# Mutating a helical minibinder against a Nocardia AMP-binding enzyme

The starting design is an 82-residue minibinder with three helices, set against an AMP-binding enzyme from Nocardia, or possibly just one domain of it.

Target sequence: DFQVKFRGQRIELGEIEAALLALPMVSQAVALVTGSALGDQLVAYAVPTPGNEIDPEWLRATLAETLPAYMVPAIVVALDAFPL

Starting binder: SERERRLRRARESLELAERLERRLEEGDPELEEEPVRRLAEAMGVAGDPEEEREVRETVRRALFRLVRRQIREAREEIRRLQ

Computed backbone of the complex, before any changes:
Amino acid sequence: DFQVKFRGQRIELGEIEAALLALPMVSQAVALVTGSALGDQLVAYAVPTPGNEIDPEWLRATLAETLPAYMVPAIVVALDAFPL
Amino acid sequence: SERERRLRRARESLELAERLERRLEEGDPELEEEPVRRLAEAMGVAGDPEEEREVRETVRRALFRLVRRQIREAREEIRRLQ
């Protein structure tokens, strides 16, 4: 899987993606680190399984229960589909 | 048969993912537009060309990771079913 440096920590993005994919309402997930004027941010996209909806706030809260705080994305974006 | 149907679906998935990989390599804004728009809005940088360009570059890398994962998974499924 892929490790990145984020605020002095090495983060395995695949671990975040696996945590999201373990949830029954998530069919696809990808995590990334992107820069902004205020510094780097940890972000994840999630796509729901058919017939389900995703609440980004609920996903973040759920990840916070299972991941260390520094691995919880600051932003979760729910997409109807990736370009597949 | 069920095996034949699954194999056909896995091969179709591989073909699709490989086409998407080529489109990403060539630069196809239609693949990137929605994810970039959504992230730029969530970050509060929508409408800022410099920030949106950085978001787009990062999204492109994420899309490559996703597509390549899909290729690997489809190839593995084909291997299992042959």

Every structure and outcome described here comes from computation, and none has been measured.

The binder's second and third helices lie across the target's strands. On helix 2, Pro35, Arg38, Leu39 and Met43 cover a largely hydrophobic patch that includes the target's Val43, Tyr45, Ile75, Val77 and Leu79. Helix 3 runs from the target's Ala37 past Thr34, Leu32 and Val30, and its Arg65 and Arg69 form salt bridges with the target's Glu17. Helix 1 rests Leu20 on the target's Pro83 and Leu84.

Each variant is built on the current lead, initially the starting design, and compared with it. Mutations always refer to the binder.

## Leu31Ile + Ala42Gly

In helix 2, Leu31 packs against the target's Pro83, while Ala42 grazes Ile75 and Val77. The modelled interface deteriorates, and the starting design stays. Ile31 still meets Pro83, but Gly42 only brushes Ile75, and the binder's Arg65 loses the target's Leu13. Glycine's flexibility or isoleucine's branching could unsettle the helix.

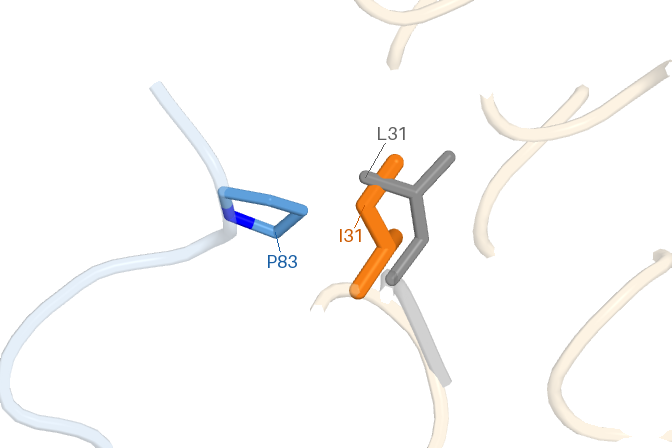
Leu31Ile beside the target's Pro83, with the old side chain in gray, the new one in orange and target residues in blue. In every panel, a dashed line is a polar contact in that particular model; some don't hold up in repeat predictions, and the text doesn't count them.

## Val67Pro

Val67, in helix 3, makes only glancing contact with the target's Leu84. Predicted binding is essentially unchanged, and proline is not adopted. Pro67 has no lasting target contact, and the binder's Thr58 and Arg69 lose hydrogen bonds, while its Leu39 gains the target's Ile75. Proline usually disrupts helices, and the contacts do not explain this tolerance.

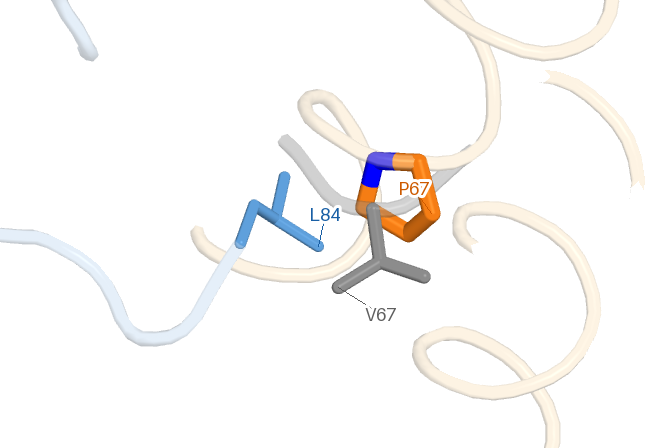
Val67Pro with the target's Leu84.

## Pro35Asn + Leu39Lys + Thr58Ile

Pro35 packs on the target's Tyr45 and Leu79, and its backbone hydrogen-bonds to Tyr45. Leu39 sits on the target's Val43 and Tyr45, while Thr58 contacts Leu32 and hydrogen-bonds to Thr34. The result is a large predicted loss, with no reliable placement of the binder. Burying a charged lysine in a hydrophobic patch is a plausible cause, though the other mutations may contribute.

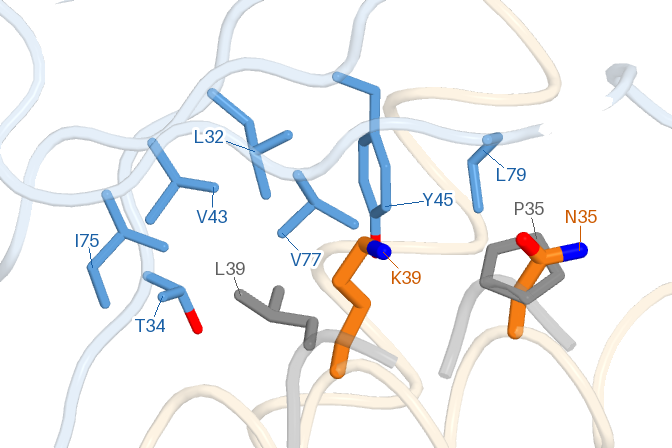
Leu39Lys and Pro35Asn laid onto the earlier design's pose, near target residues including Val43, Tyr45 and Leu79.

## Thr58Asp

Here the helix 3 threonine that touches the target's Leu32 and hydrogen-bonds to Thr34 changes alone. The modelled interaction gets stronger, and this variant becomes the current lead. Asp58 keeps the packing and hydrogen bond with Thr34 but gives up Leu32, and the binder's Ala42 settles against the target's Ile75. A carboxylate may be a good acceptor for Thr34, or removing threonine's branch may let the helices seat better.

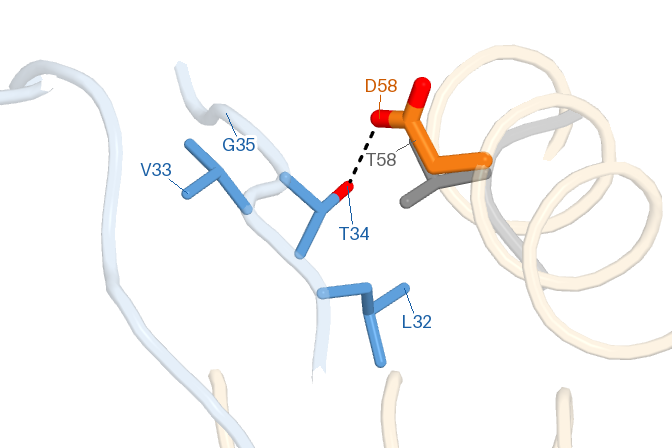
Thr58Asp with the target's Leu32, Val33, Thr34 and Gly35.

## Leu20Tyr

Leu20 is helix 1's foothold on the target's Pro83 and Leu84. The modelled interface holds steady, so the current lead keeps leucine. Tyr20 touches the same residues, suggesting that this edge has room for either an aliphatic or an aromatic side chain.

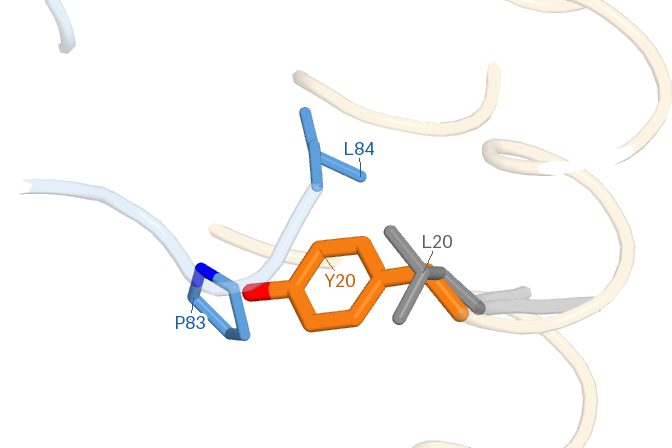
Leu20Tyr against the target's Pro83 and Leu84.

## Arg38Asn + Leu39Trp + Glu54Met

Arg38 lies along the target's Val77 and Leu79 and hydrogen-bonds to the backbone of Ala78. Leu39 covers the target's Val43 and Tyr45, and Glu54 skims Thr34 and Gly35. The combination is predicted to impair binding severely and is dropped.

Asn38 has no stable target contact, Trp39 trades Val43 for Leu79, and Met54 reaches the target's Ser36. The binder's Pro35 also loses its packing and hydrogen bond. Tryptophan may push helix 2 out of place, while asparagine looks too short to replace arginine.

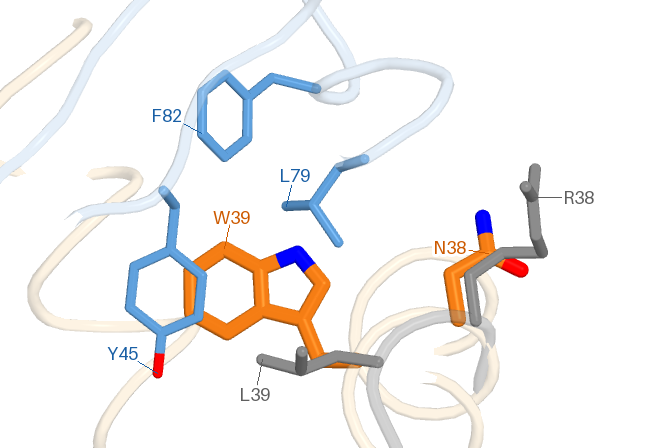
Leu39Trp and Arg38Asn with the target's Tyr45, Leu79 and Phe82, the old binder laid onto the new pose.

## Arg11Ala + Pro35Ala + Asp58Ala

Arg11, in helix 1, has no regular target contact. Pro35 sits on the target's Tyr45 and Leu79, and Asp58 hydrogen-bonds to Thr34. There is no clear predicted gain or loss, and the current lead stands.

Ala35 preserves the backbone hydrogen bond to Tyr45, which needs no particular side chain, and packs on Tyr45 and the target's Phe82. Ala58 touches Thr34 without a hydrogen bond, and the binder's Ala42 slips off Ile75. Unless the mutations offset each other, the aspartate's hydrogen bond appears dispensable.

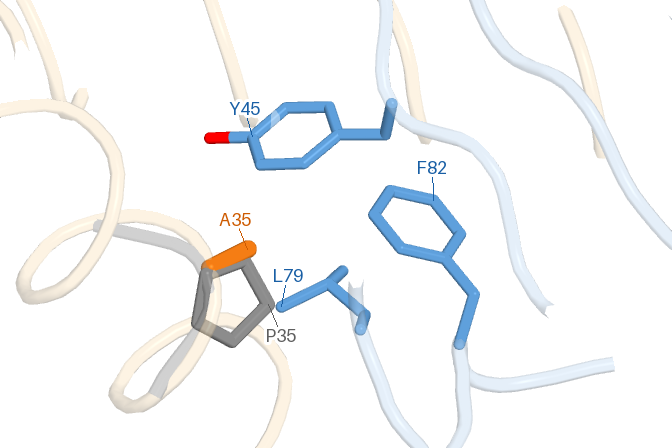
Pro35Ala with the target's Tyr45, Leu79 and Phe82.

## Leu31Ala + Ala42Ile + Leu66Phe

Leu31 contacts the target's Pro83, Ala42 meets Ile75, and Leu66 in helix 3 rests on Phe82 and Leu84. The modelled interface improves, and all three mutations enter the current lead.

Ala31 now scarcely reaches Pro83. Ile42 packs on Ile75, which gains the binder's Leu39 and loses its Met43. Phe66 spans the target's Gln28, Val30 and Phe82, while the binder's Leu16 picks up Leu84. Fuller hydrophobic packing is a likely explanation, but this variant cannot assign it to one mutation.

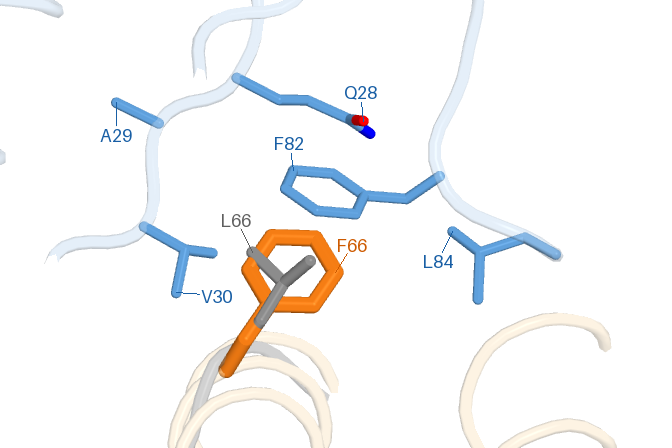
Leu66Phe among the target's Gln28, Ala29, Val30, Phe82 and Leu84.

## Pro35Ala + Glu54Tyr + Val59Asp

Pro35 and Val59 both pack on the target's Tyr45, from helices 2 and 3, and Glu54 lightly touches Thr34 and Gly35. These mutations are expected to hurt badly, and no dependable pose emerges. Ala35 was tolerated earlier, so suspicion falls on the others, particularly Asp59, which puts a charge where valine met an aromatic ring.

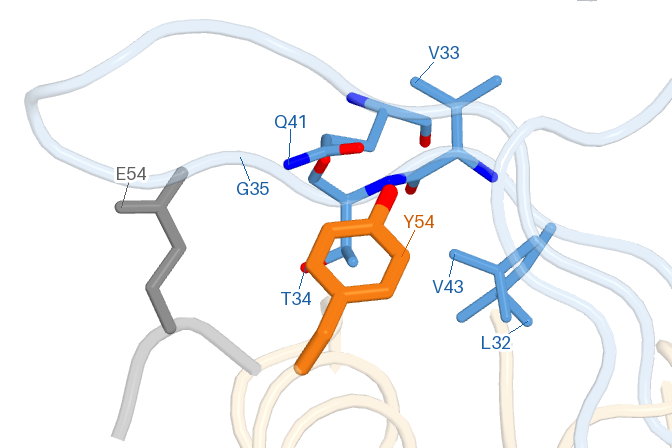
Glu54Tyr laid onto the earlier design's pose, near target residues including Thr34, Gly35 and Gln41.

## Arg23Leu + Val55Pro + Arg65Tyr

Arg23, in helix 1, brushes the target's Pro83, and Val55 brushes Thr34 and Gly35. Arg65 packs on the target's Phe2 and Leu13, pairs with Glu17 and hydrogen-bonds to the backbone of Ala31. The predicted loss is large, leaving the binder's position uncertain and the current lead in place. Tyrosine cannot form the salt bridge, and proline may distort helix 3. Either could be enough.

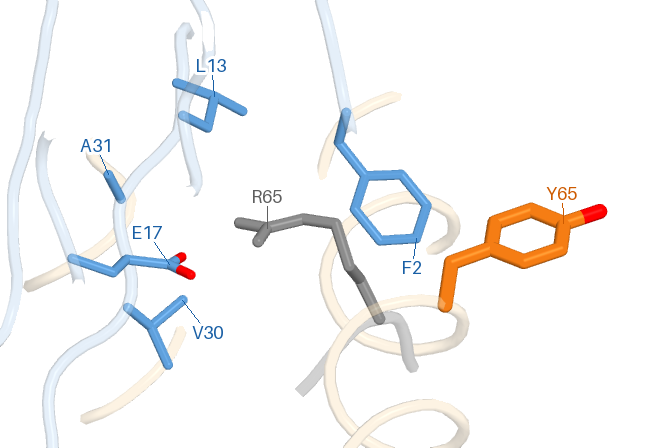
Arg65Tyr laid onto the earlier design's pose, with the target's Phe2, Leu13, Glu17, Val30 and Ala31.

## Glu54Tyr + Arg65Val

Glu54 sits loosely by the target's Thr34 and Gly35, while Arg65 ties helix 3 to Phe2, Leu13, Glu17 and Ala31. The modelled interaction gets much weaker, and the variant is set aside.

The binder shifts, with Tyr54 on the target's Ser36 and Ala37 and Val65 on Val30 alone. The binder's Pro35 loses Tyr45, and its Glu34 comes near the target's like-charged Asp80. Losing arginine's reach and charge probably matters, although Tyr54 has not been tested alone.

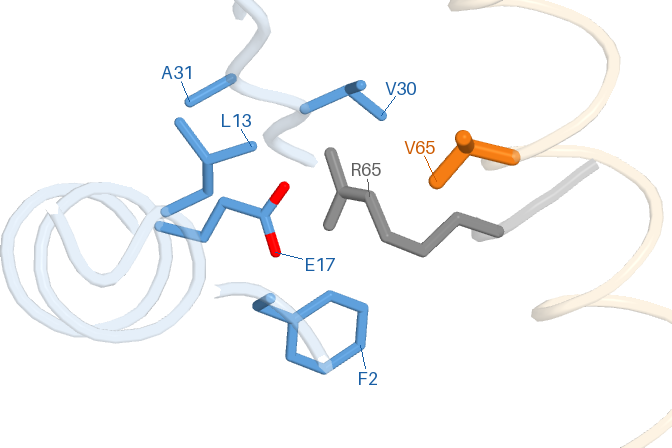
Arg65Val with the target's Phe2, Leu13, Glu17, Val30 and Ala31.

## Leu39Phe

Leu39 now nestles among the target's Val43, Tyr45 and Ile75. With this single mutation the modelled interface deteriorates sharply, so leucine stays. Phe39 keeps Val43 and Ile75 but exchanges Tyr45 for Thr34. The binder's Val59 also loses Tyr45, and its Met43 moves from Thr34 to Gln41 and Ile75. Together with the lysine and tryptophan variants, this suggests that the site needs leucine's size and shape as well as its hydrophobicity.

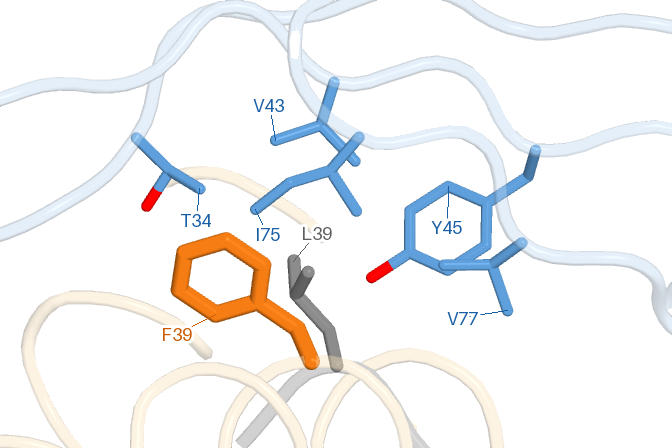
Leu39Phe among the target's Thr34, Val43, Tyr45, Ile75 and Val77.

## Ala17Leu + Arg38Lys

The binder's Ala17, in helix 1, just reaches the target's Leu84. Arg38 packs on the target's Val77 and hydrogen-bonds to the backbone of Ala78. Predicted binding stays about level, and neither mutation is kept. Leu17 remains marginal, while Lys38 reproduces arginine's contacts. A long side chain tipped with a hydrogen-bond donor seems sufficient here.

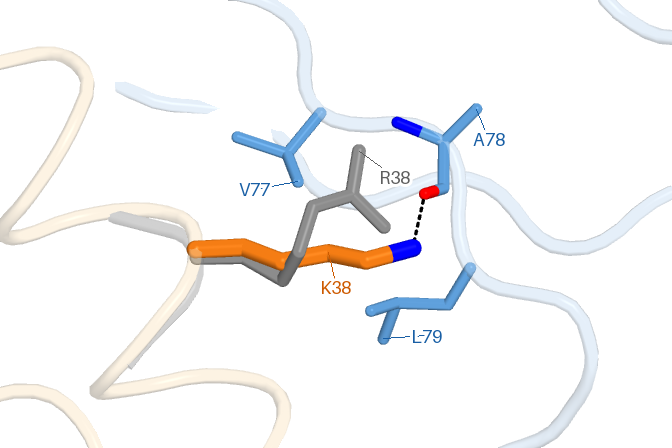
Arg38Lys with the target's Val77, Ala78 and Leu79.

## Glu51Ala

Glu51, in helix 3, touches the target's Ser36 and hydrogen-bonds to the backbone of Ala37. The modelled interaction is about as strong as before, and the current lead is retained. Ala51 makes no persistent target contact, so the glutamate's bond probably contributes little, as often happens at a rim where water competes.

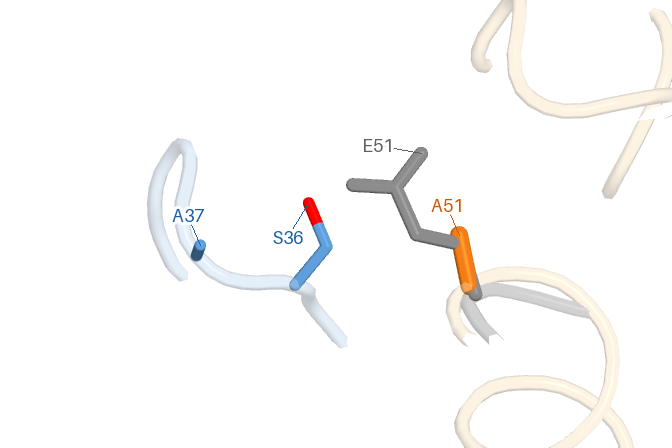
Glu51Ala beside the target's Ser36 and Ala37.

## Glu34Asp + Phe66Gln

The binder's Glu34, in helix 2, grazes the target's Leu79, and Phe66 covers Gln28, Val30 and Phe82. This pair is predicted to impair binding greatly and is discarded. Asp34 still grazes Leu79, but Gln66 holds only Val30. The likelier cause is a polar amide replacing the hydrophobic contact with Phe82, though aspartate could also weaken helix 2.

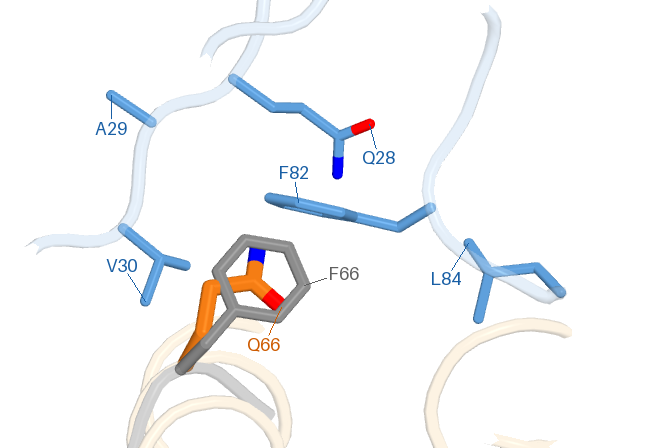
Phe66Gln with the target's Gln28, Ala29, Val30, Phe82 and Leu84.

## Phe66Leu

This mutation restores the original leucine where phenylalanine contacts the target's Gln28, Val30 and Phe82. The modelled interface is comparable, and Phe66 stays. Leu66 misses Gln28 but retains Val30 and Phe82. Hydrophobic coverage therefore seems more important than an aromatic ring, and the earlier gain may owe more to Leu31Ala or Ala42Ile.

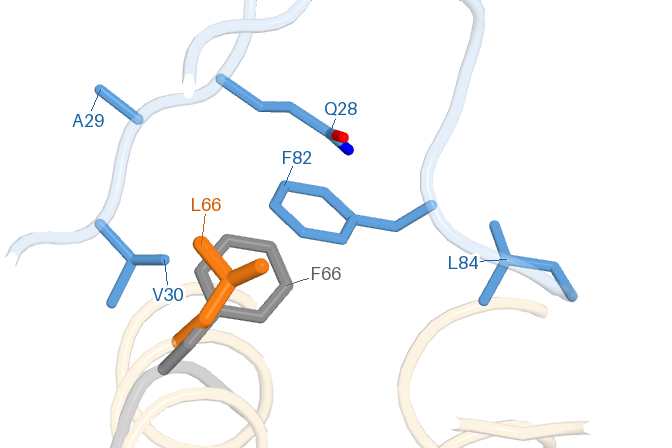
Phe66Leu with the target's Gln28, Ala29, Val30, Phe82 and Leu84.

## Arg23Ile + Glu54Asn + Ala62Arg

Arg23 lightly contacts the target's Pro83, and Glu54 lies at the fringe of Thr34 and Gly35. Ala62 packs on the target's Leu32 from the middle of helix 3. A large predicted loss follows, with no trustworthy pose, and the current lead remains. A long, charged arginine probably cannot fit where alanine faces the strand, although the mutation is not isolated.

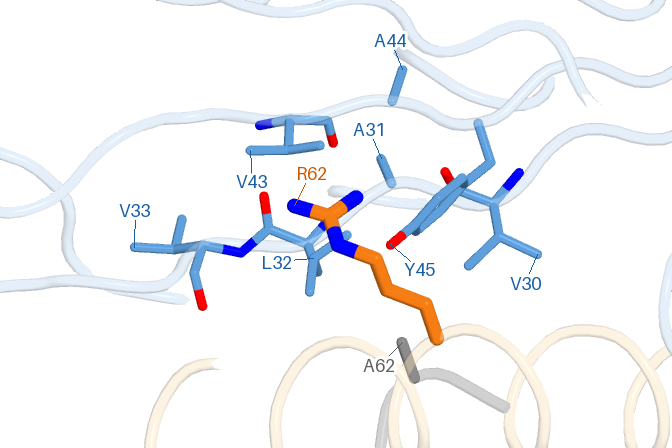
Ala62Arg laid onto the earlier design's pose, near target residues including Val30, Leu32 and Tyr45.

## Leu20Tyr + Phe64Leu

Leu20 rests on the target's Pro83 and Leu84, while Phe64, in helix 3, has no consistent target contact. The pair is expected to help, and it becomes the current lead.

Tyr20 keeps leucine's partners, Leu64 stays off the target, and the binder's Leu16 loses Leu84. These contacts do not account for the gain. Leu20Tyr alone was neutral in an earlier lead, so Leu64 may act through the binder's own packing, or the effect may depend on the combination.

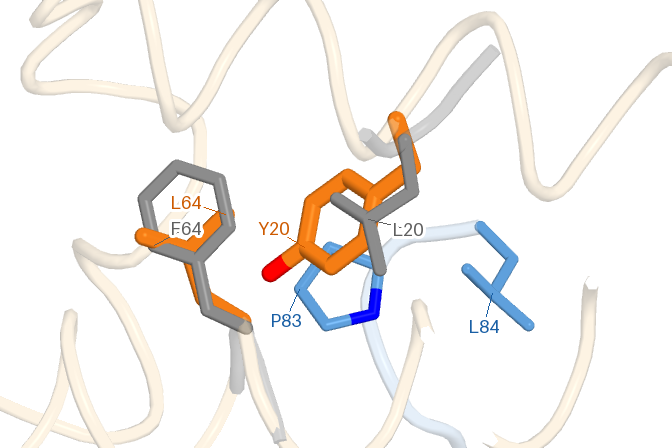
Leu20Tyr and Phe64Leu, with the target's Pro83 and Leu84.

## Glu51Asp

This mutation shortens the side chain that touches the target's Ser36 and hydrogen-bonds to the backbone of Ala37. Predicted binding hardly moves, and glutamate is kept. Asp51 retains Ser36 without the hydrogen bond, and the binder's Glu54 approaches the target's like-charged Asp40. As with alanine, the position appears forgiving.

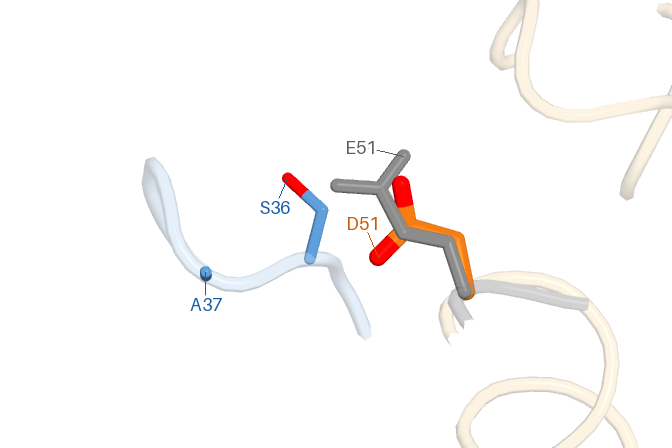
Glu51Asp beside the target's Ser36 and Ala37.

## The final design and what the target wants

The best design carries Leu20Tyr + Leu31Ala + Ala42Ile + Thr58Asp + Phe64Leu + Leu66Phe. Its interface is modelled with confidence, and its predicted binding is far better than that of the starting design.

Final binder: SERERRLRRARESLELAERYERRLEEGDPEAEEEPVRRLAEIMGVAGDPEEEREVREDVRRALLRFVRRQIREAREEIRRLQ

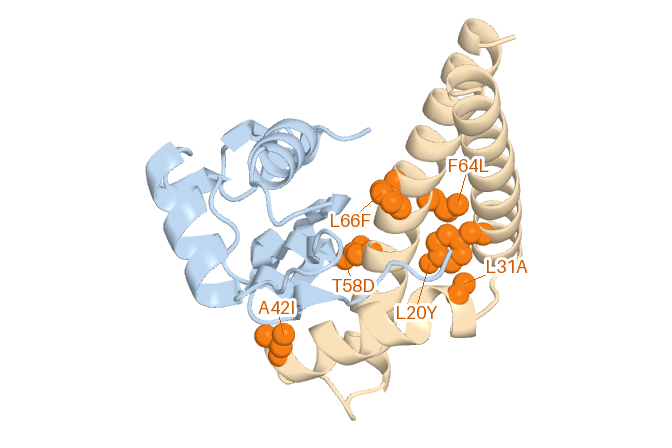
The whole final complex, with the target in pale blue, the binder in pale orange and side chains that differ from the start as orange spheres.

The predictions favor a closely fitted hydrophobic center. The clearest preference is for leucine at binder position 39, against the target's Val43, Tyr45 and Ile75. Around it, the best design places Ile42 on Ile75, Val59 on Tyr45 and a small Ala62 on Leu32. Position 66 suits phenylalanine or leucine over the target's Val30 and Phe82, and position 20 takes tyrosine or leucine over Pro83 and Leu84.

Among polar contacts, the predictions favor keeping Arg65 and Arg69 paired with the target's Glu17, and arginine or lysine at 38 to reach the backbone of Ala78. Proline or alanine at 35 maintains the backbone bond to Tyr45. Aspartate is preferred over threonine at 58, beside the target's Thr34, though alanine seems tolerated. Position 51 is flexible in its requirements.

The predictions argue most directly against aromatic bulk at 39. On evidence from combined mutations, they also disfavor charge at 39, 59 or 62, a polar side chain at 66, a short one at 38, and giving up the arginine at 65.